Biochemist: The target is the flagellar protein FlgN from a Clostridiales bacterium, possibly just one domain of it.

Its sequence is: MNEEKRTLRDELNRLIEITTHKKQRLQVLHNMTRMQSAAIEQKDIDLLTGYIGEKQRHIDAIDELDQKFLSIYNEEIKAELDSGLFKDRNPEERQLFERLRDEISLIQDIIKEIYDLEKENSQKAKELMEDLKQRIRHIKTGKKGYSAYNKAYSYSDGIYIDQKK

The starting minibinder is: MSRKDIEELIERVKELVKEYPSSDDPDSRRFKALMKYLLKSAPFFLVDADFAEDEEEAEEVYEDAYEILEYILEALKI

Structure prediction before any mutation:
Amino acid sequence: MNEEKRTLRDELNRLIEITTHKKQRLQVLHNMTRMQSAAIEQKDIDLLTGYIGEKQRHIDAIDELDQKFLSIYNEEIKAELDSGLFKDRNPEERQLFERLRDEISLIQDIIKEIYDLEKENSQKAKELMEDLKQRIRHIKTGKKGYSAYNKAYSYSDGIYIDQKK
Amino acid sequence: MSRKDIEELIERVKELVKEYPSSDDPDSRRFKALMKYLLKSAPFFLVDADFAEDEEEAEEVYEDAYEILEYILEALKI
């Protein structure tokens, strides 16, 4: 493994680069979450579930970025913040601390927006599943000759919104 | 709400999410992905709090973290 540069400026720039990549992933994730909201409103279960795998790939990429961020952050940057020593740094380094702060704040705002939308989507998806279950029961009650249709509508095996054991 | 309270809650939630049963069906994968995402975001509120100018700003950040962590706990029904 090549030894990385160890200057405070280099570490700050690496953290800023990581946050920029994370922000890009979160913006894509936010858009997919909005598309899921639209899919729920259209009662399009195939479209709703079609985003699950792609969102997971972005979440996994964010996890890798976060592990790298925290490893670098905890080496020296956190101590600089806790002690206030960054305020005595030259103007260029102080600007990098401010930029990092701004990027983290933006990222946390996006995460909060995704969280709020995911919470809403989870409730709406739960209601959609219950509505579909009721409609399937009414079809079975009124149409005995449509057993193949009922088998195609057997969705309960694939969807769990609020899991508890 | 203190930083230590949030740190302890994060560790508790990590253990509970780790014990959550896994299934390969699409809805269980969506739910677990959501819980992992929410849990992963909580430590970054601690990083955000490190930049806080005063205790009031830090407390607002801790409240956001607590809200997310409590949602996870409620979803796991503990």

Where does it sit?

Structural biologist: Along the target's helices, where nonpolar residues such as I52, F69, I104 and I111 lie among charged ones. The binder's second helix makes most of the contacts, and its third lies by target Y115. All structures and binding effects here are computed with a model, not measured.

Biochemist: The first variant is Y71F. Binder Y71, in the third helix, rests against target Y115 and K119. What happens?

Structural biologist: Predicted binding is about the same, so the starting design remains the current lead. Phenylalanine keeps both contacts, suggesting that the hydroxyl adds little.

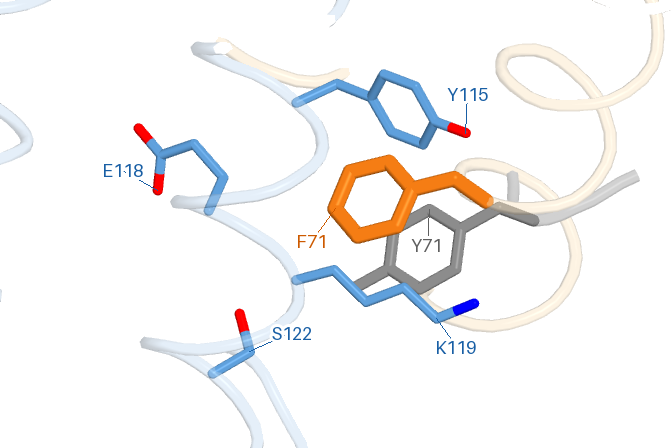
Binder Y71F near target Y115 and K119, with the old side chain gray, the new one orange and target residues blue. Dashes in these pictures mark polar contacts in a single prediction; the text counts only contacts that most of the models share.

Biochemist: And F51Y? Binder F51, in the second helix, sits among target L81, L100, R101 and I104.

Structural biologist: Predicted affinity falls sharply, and F51 stays. The variant cannot be placed reliably, so its contacts are unknown. A hydroxyl may be costly to bury in such greasy surroundings.

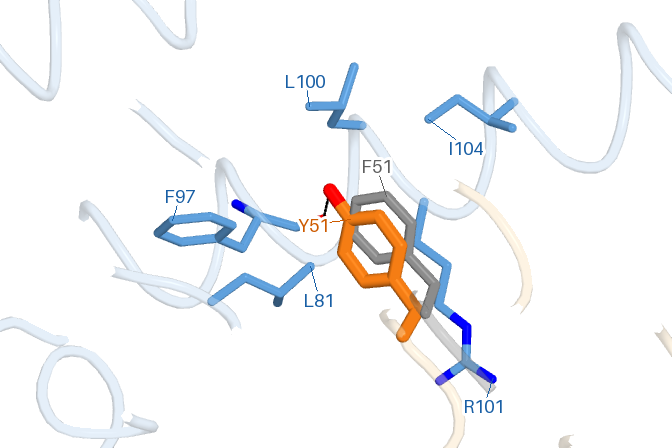
Binder F51Y with target L81, F97, L100, R101 and I104.

Biochemist: Binder E67, in the third helix, forms salt bridges with target K112 and K119, touches Y115 and lies near the like-charged D116. What about E67W?

Structural biologist: It scores below the current lead and is dropped. Tryptophan still touches target Y115, but a neutral ring cannot form salt bridges, which may contribute. Binder R29 also leaves target I52, and binder Y37 loses its hydrogen bond to the target's I111 backbone.

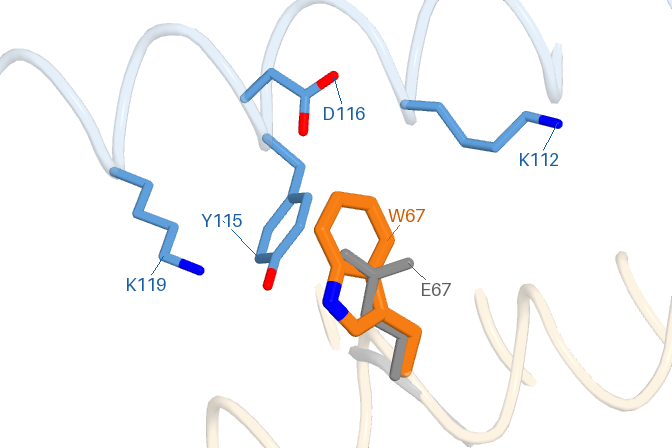
Binder E67W with target K112, Y115, D116 and K119.

Biochemist: Binder F44, in the second helix, contacts target D66, F69 and L70. How does F44Y fare?

Structural biologist: Predicted binding is far weaker, so it is set aside. There is no trustworthy pose to inspect, though the added hydroxyl might lack room or a hydrogen-bond partner.

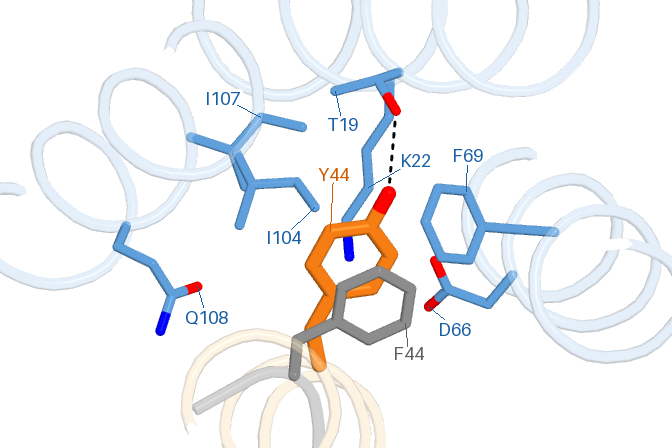
Binder F44Y with target K22, D66, F69, I104 and Q108.

Biochemist: And F44V, replacing that same ring?

Structural biologist: This is expected to hurt too, though less, and F44 stays. Valine only grazes target K22, D66, I104 and Q108. Taken together, the replacements suggest a space suited to a large, wholly nonpolar side chain.

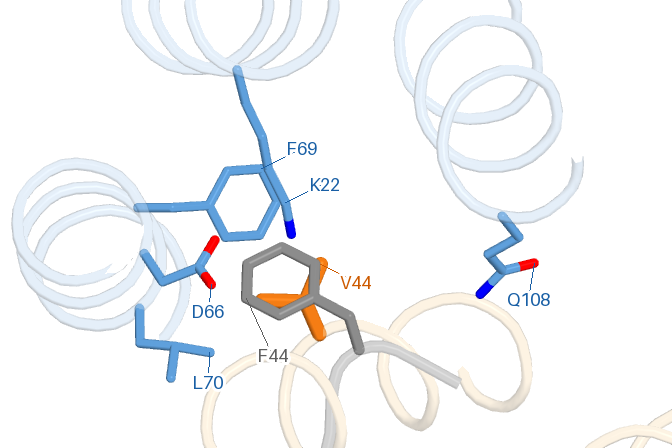
Binder F44V with target K22, D66, F69, L70 and Q108.

Biochemist: Next come P21E and K40E together. Binder P21 is in a loop with no lasting target contact, while K40, in the second helix, forms a salt bridge with target D63.

Structural biologist: Predicted affinity hardly moves, and neither is kept. Binder E21 finds no steady partner, and E40 lies against target D63 despite their like charges. The binder shifts, losing contacts with target T49 and I52. The contacts don't explain why this costs so little.

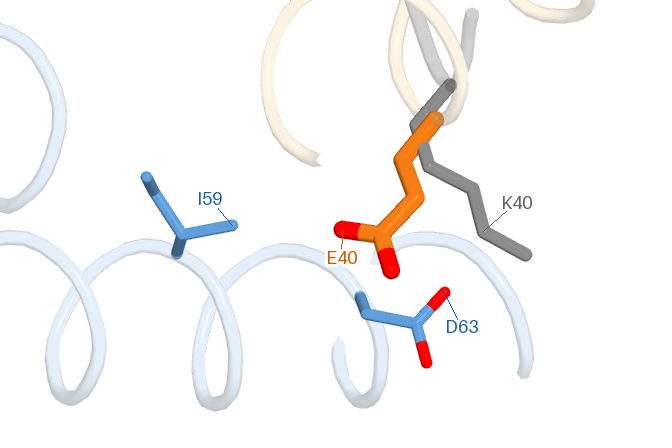
Binder K40E with target I59 and D63.

Biochemist: Binder R30, early in the second helix, touches target I52 and hydrogen-bonds to S122. What does R30M do?

Structural biologist: Predicted binding is stronger, and this becomes the current lead. Methionine gives up the hydrogen bond and settles among target L48, I52, N121 and A125. A flexible, uncharged chain probably suits this largely nonpolar patch better. Nearby, binder D25 gains a salt bridge with target K133, and binder P26 and D27 reach target M129 and A125, respectively.

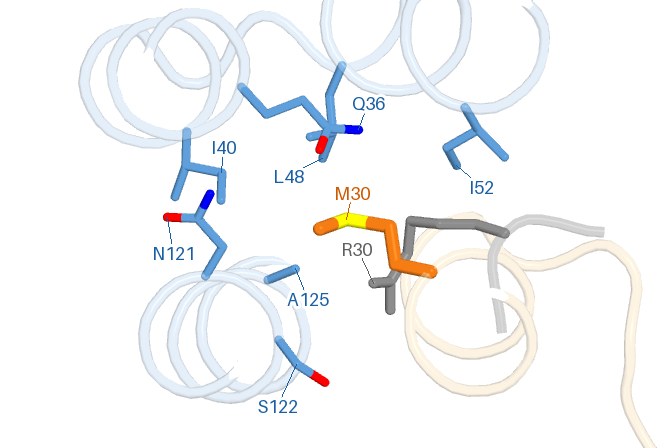
Binder R30M with target L48, I52, N121, S122 and A125.

Biochemist: In the current lead, binder Y37, midway along the second helix, leans on target L26. What about Y37L?

Structural biologist: It scores level with the current lead, so Y37 stays. Leucine only brushes target L26 and I114. Gains elsewhere, including a salt bridge from binder D48 to target R101, may offset lost contacts such as those with target I104.

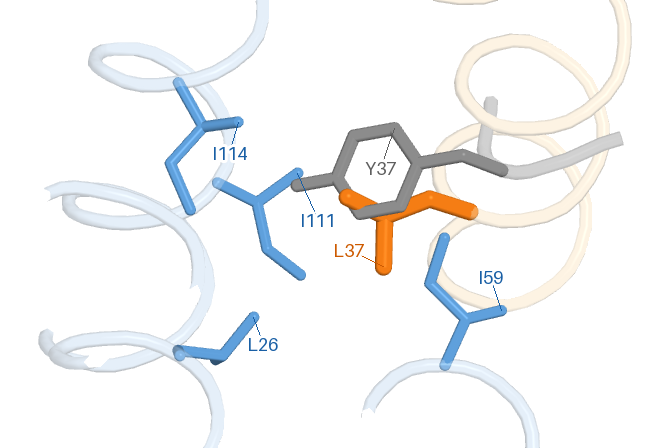
Binder Y37L with target L26, I59, I111 and I114.

Biochemist: E67W comes up again, now with M30 present. Here binder E67 makes only glancing contact with target Y115.

Structural biologist: Predicted affinity falls steeply, and E67 is retained. Tryptophan has no steady target contact, while binder M30 loses target A125 and binder I68 loses target Y115. The bulky ring may disturb how the binder sits. Lost salt bridges cannot explain both results, since E67 shows none this time.

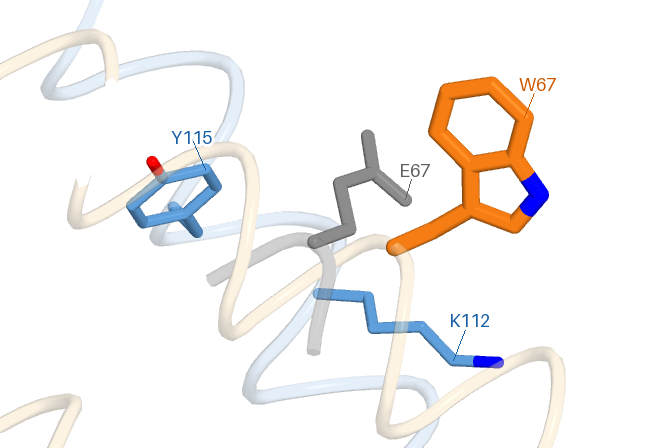
Binder E67W with target K112 and Y115.

Biochemist: Binder K40 still pairs with target D63. How does K40N do?

Structural biologist: Predicted binding is essentially unchanged, and K40 stays. Asparagine touches target D63 without the salt bridge, while binder K36 gains one with target D60 and binder Y37 regains its hydrogen bond to the target's I111 backbone. As with the variant containing K40E, this lysine looks dispensable.

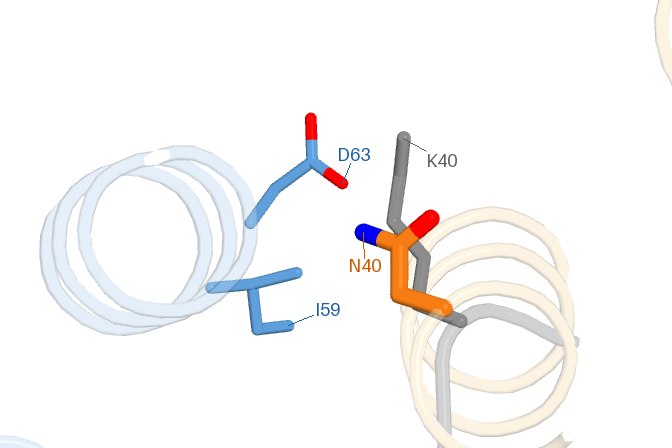
Binder K40N with target I59 and D63.

Biochemist: What about D48E? Binder D48, in the second helix, lies against target I104 and Q108.

Structural biologist: Predicted affinity rises, so E48 joins M30 in the current lead. Glutamate touches the same residues, and binder F45 loses contact with target Q108, so the contacts offer no clear explanation. Perhaps the extra methylene places the charge more comfortably.

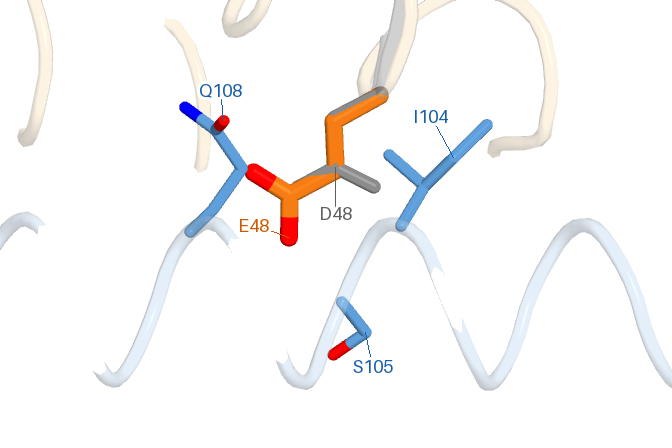
Binder D48E with target I104, S105 and Q108.

Biochemist: Binder P26, at the start of the second helix, touches target T49 and M129. And with P26S?

Structural biologist: Predicted binding is weaker, so proline stays. Serine makes no lasting contact and the pose shifts. Binder D27 leaves target A125, K126 and M129, while binder M30 picks up target K55 and Q56. Proline's rigid, nonpolar ring probably helps seat this end of the helix.

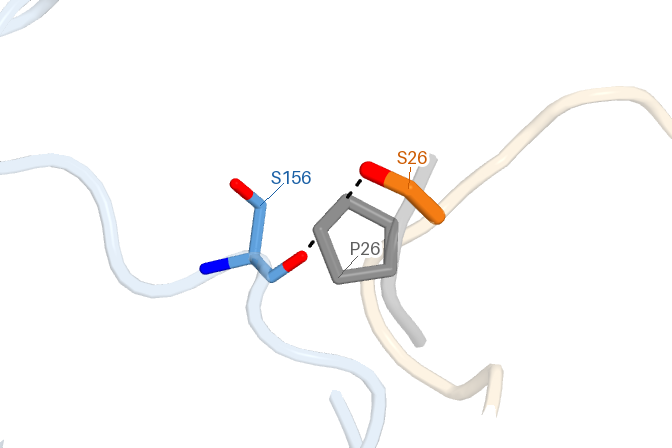
Binder P26S near target S156, with the old binder laid onto the new pose.

Biochemist: Now A33V with I68M. Binder A33, in the second helix, has no steady target contact, and I68, in the third, touches target Y115.

Structural biologist: The pair scores above the current lead, and both are carried forward. Binder V33 reaches target Q56, and binder M68 stays on target Y115. Binder K36 and Y37 gain contact with target I59, and K36 forms a salt bridge with target D60, although binder F44 loses target L70. Fuller packing may be the reason, but neither replacement can be credited alone.

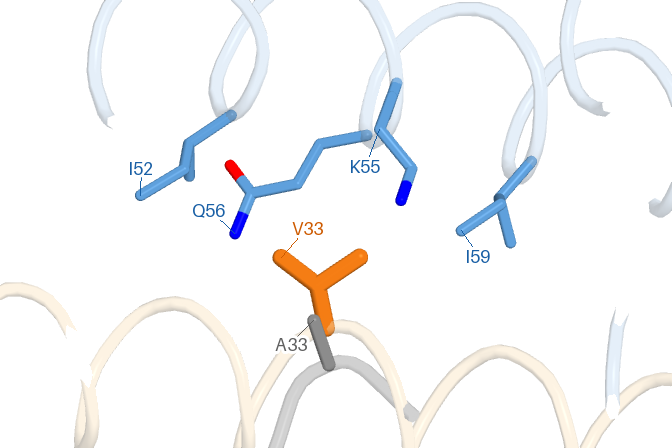
Binder A33V with target I52, K55, Q56 and I59.

Biochemist: What about R29K with V47I, both in the second helix? Binder R29 touches target I52, and binder V47 touches target F69 and Y73.

Structural biologist: Together they are expected to hurt, and neither is kept. Both new side chains retain those partners, and binder F44 regains target L70. However, binder P26 loses target I45 and T49, and binder Y37 loses target Y115. Small changes in shape may loosen packing elsewhere, though either replacement could be responsible.

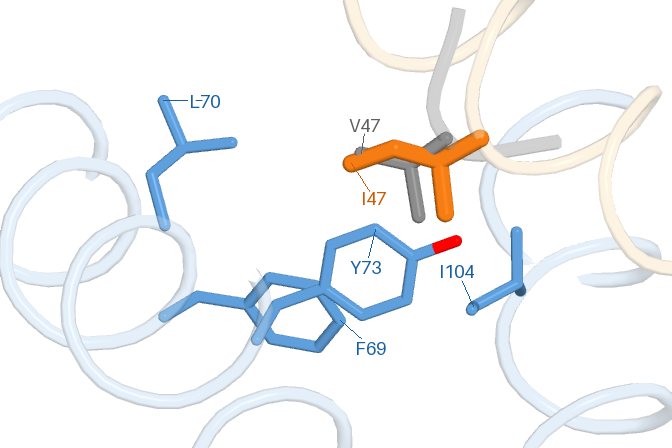
Binder V47I with target F69, L70, Y73 and I104.

Biochemist: And P21K, at the binder's loop proline, which still has no steady target partner?

Structural biologist: Predicted affinity holds about steady, and P21 stays. Lysine finds no partner either, though binder V33 loses contact with target Q56. This loop position probably lies too far from the target to matter much.

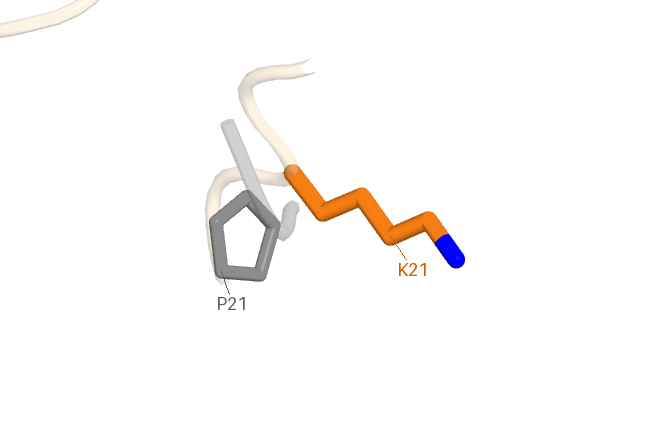
Binder P21K, with no target residue close enough to be drawn.

Biochemist: Which design is best overall?

Structural biologist: The one carrying R30M, A33V, D48E and I68M. Its predicted binding is far stronger than the starting design's, and its interface is modelled with confidence.

Its sequence is: MSRKDIEELIERVKELVKEYPSSDDPDSRMFKVLMKYLLKSAPFFLVEADFAEDEEEAEEVYEDAYEMLEYILEALKI

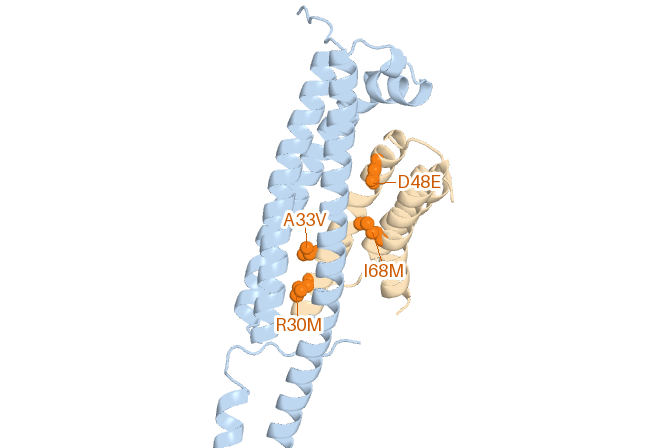
The whole final complex, with the target pale blue, the binder pale orange and side chains that differ from the start as orange spheres.

Biochemist: So what does this target want from a binder?

Structural biologist: The predictions favor a long helix with well-fitted nonpolar side chains. That means phenylalanine at binder position 44, against target F69 and I104, and at 51, among target L81, L100 and I104. At the helix's other end, they favor proline at 26 and methionine at 30, the latter against target L48 and I52. Glutamate is preferred to aspartate at binder position 48 and to tryptophan at 67. Binder V33 and M68 are favored as a pair, beside target Q56 and Y115.

Binder positions 21, 37, 40 and 71 appear tolerant of the replacements tried. The predictions argue against adding a hydroxyl at 44 or 51, shrinking 44 to valine, placing serine at 26 or tryptophan at 67, and combining R29K with V47I.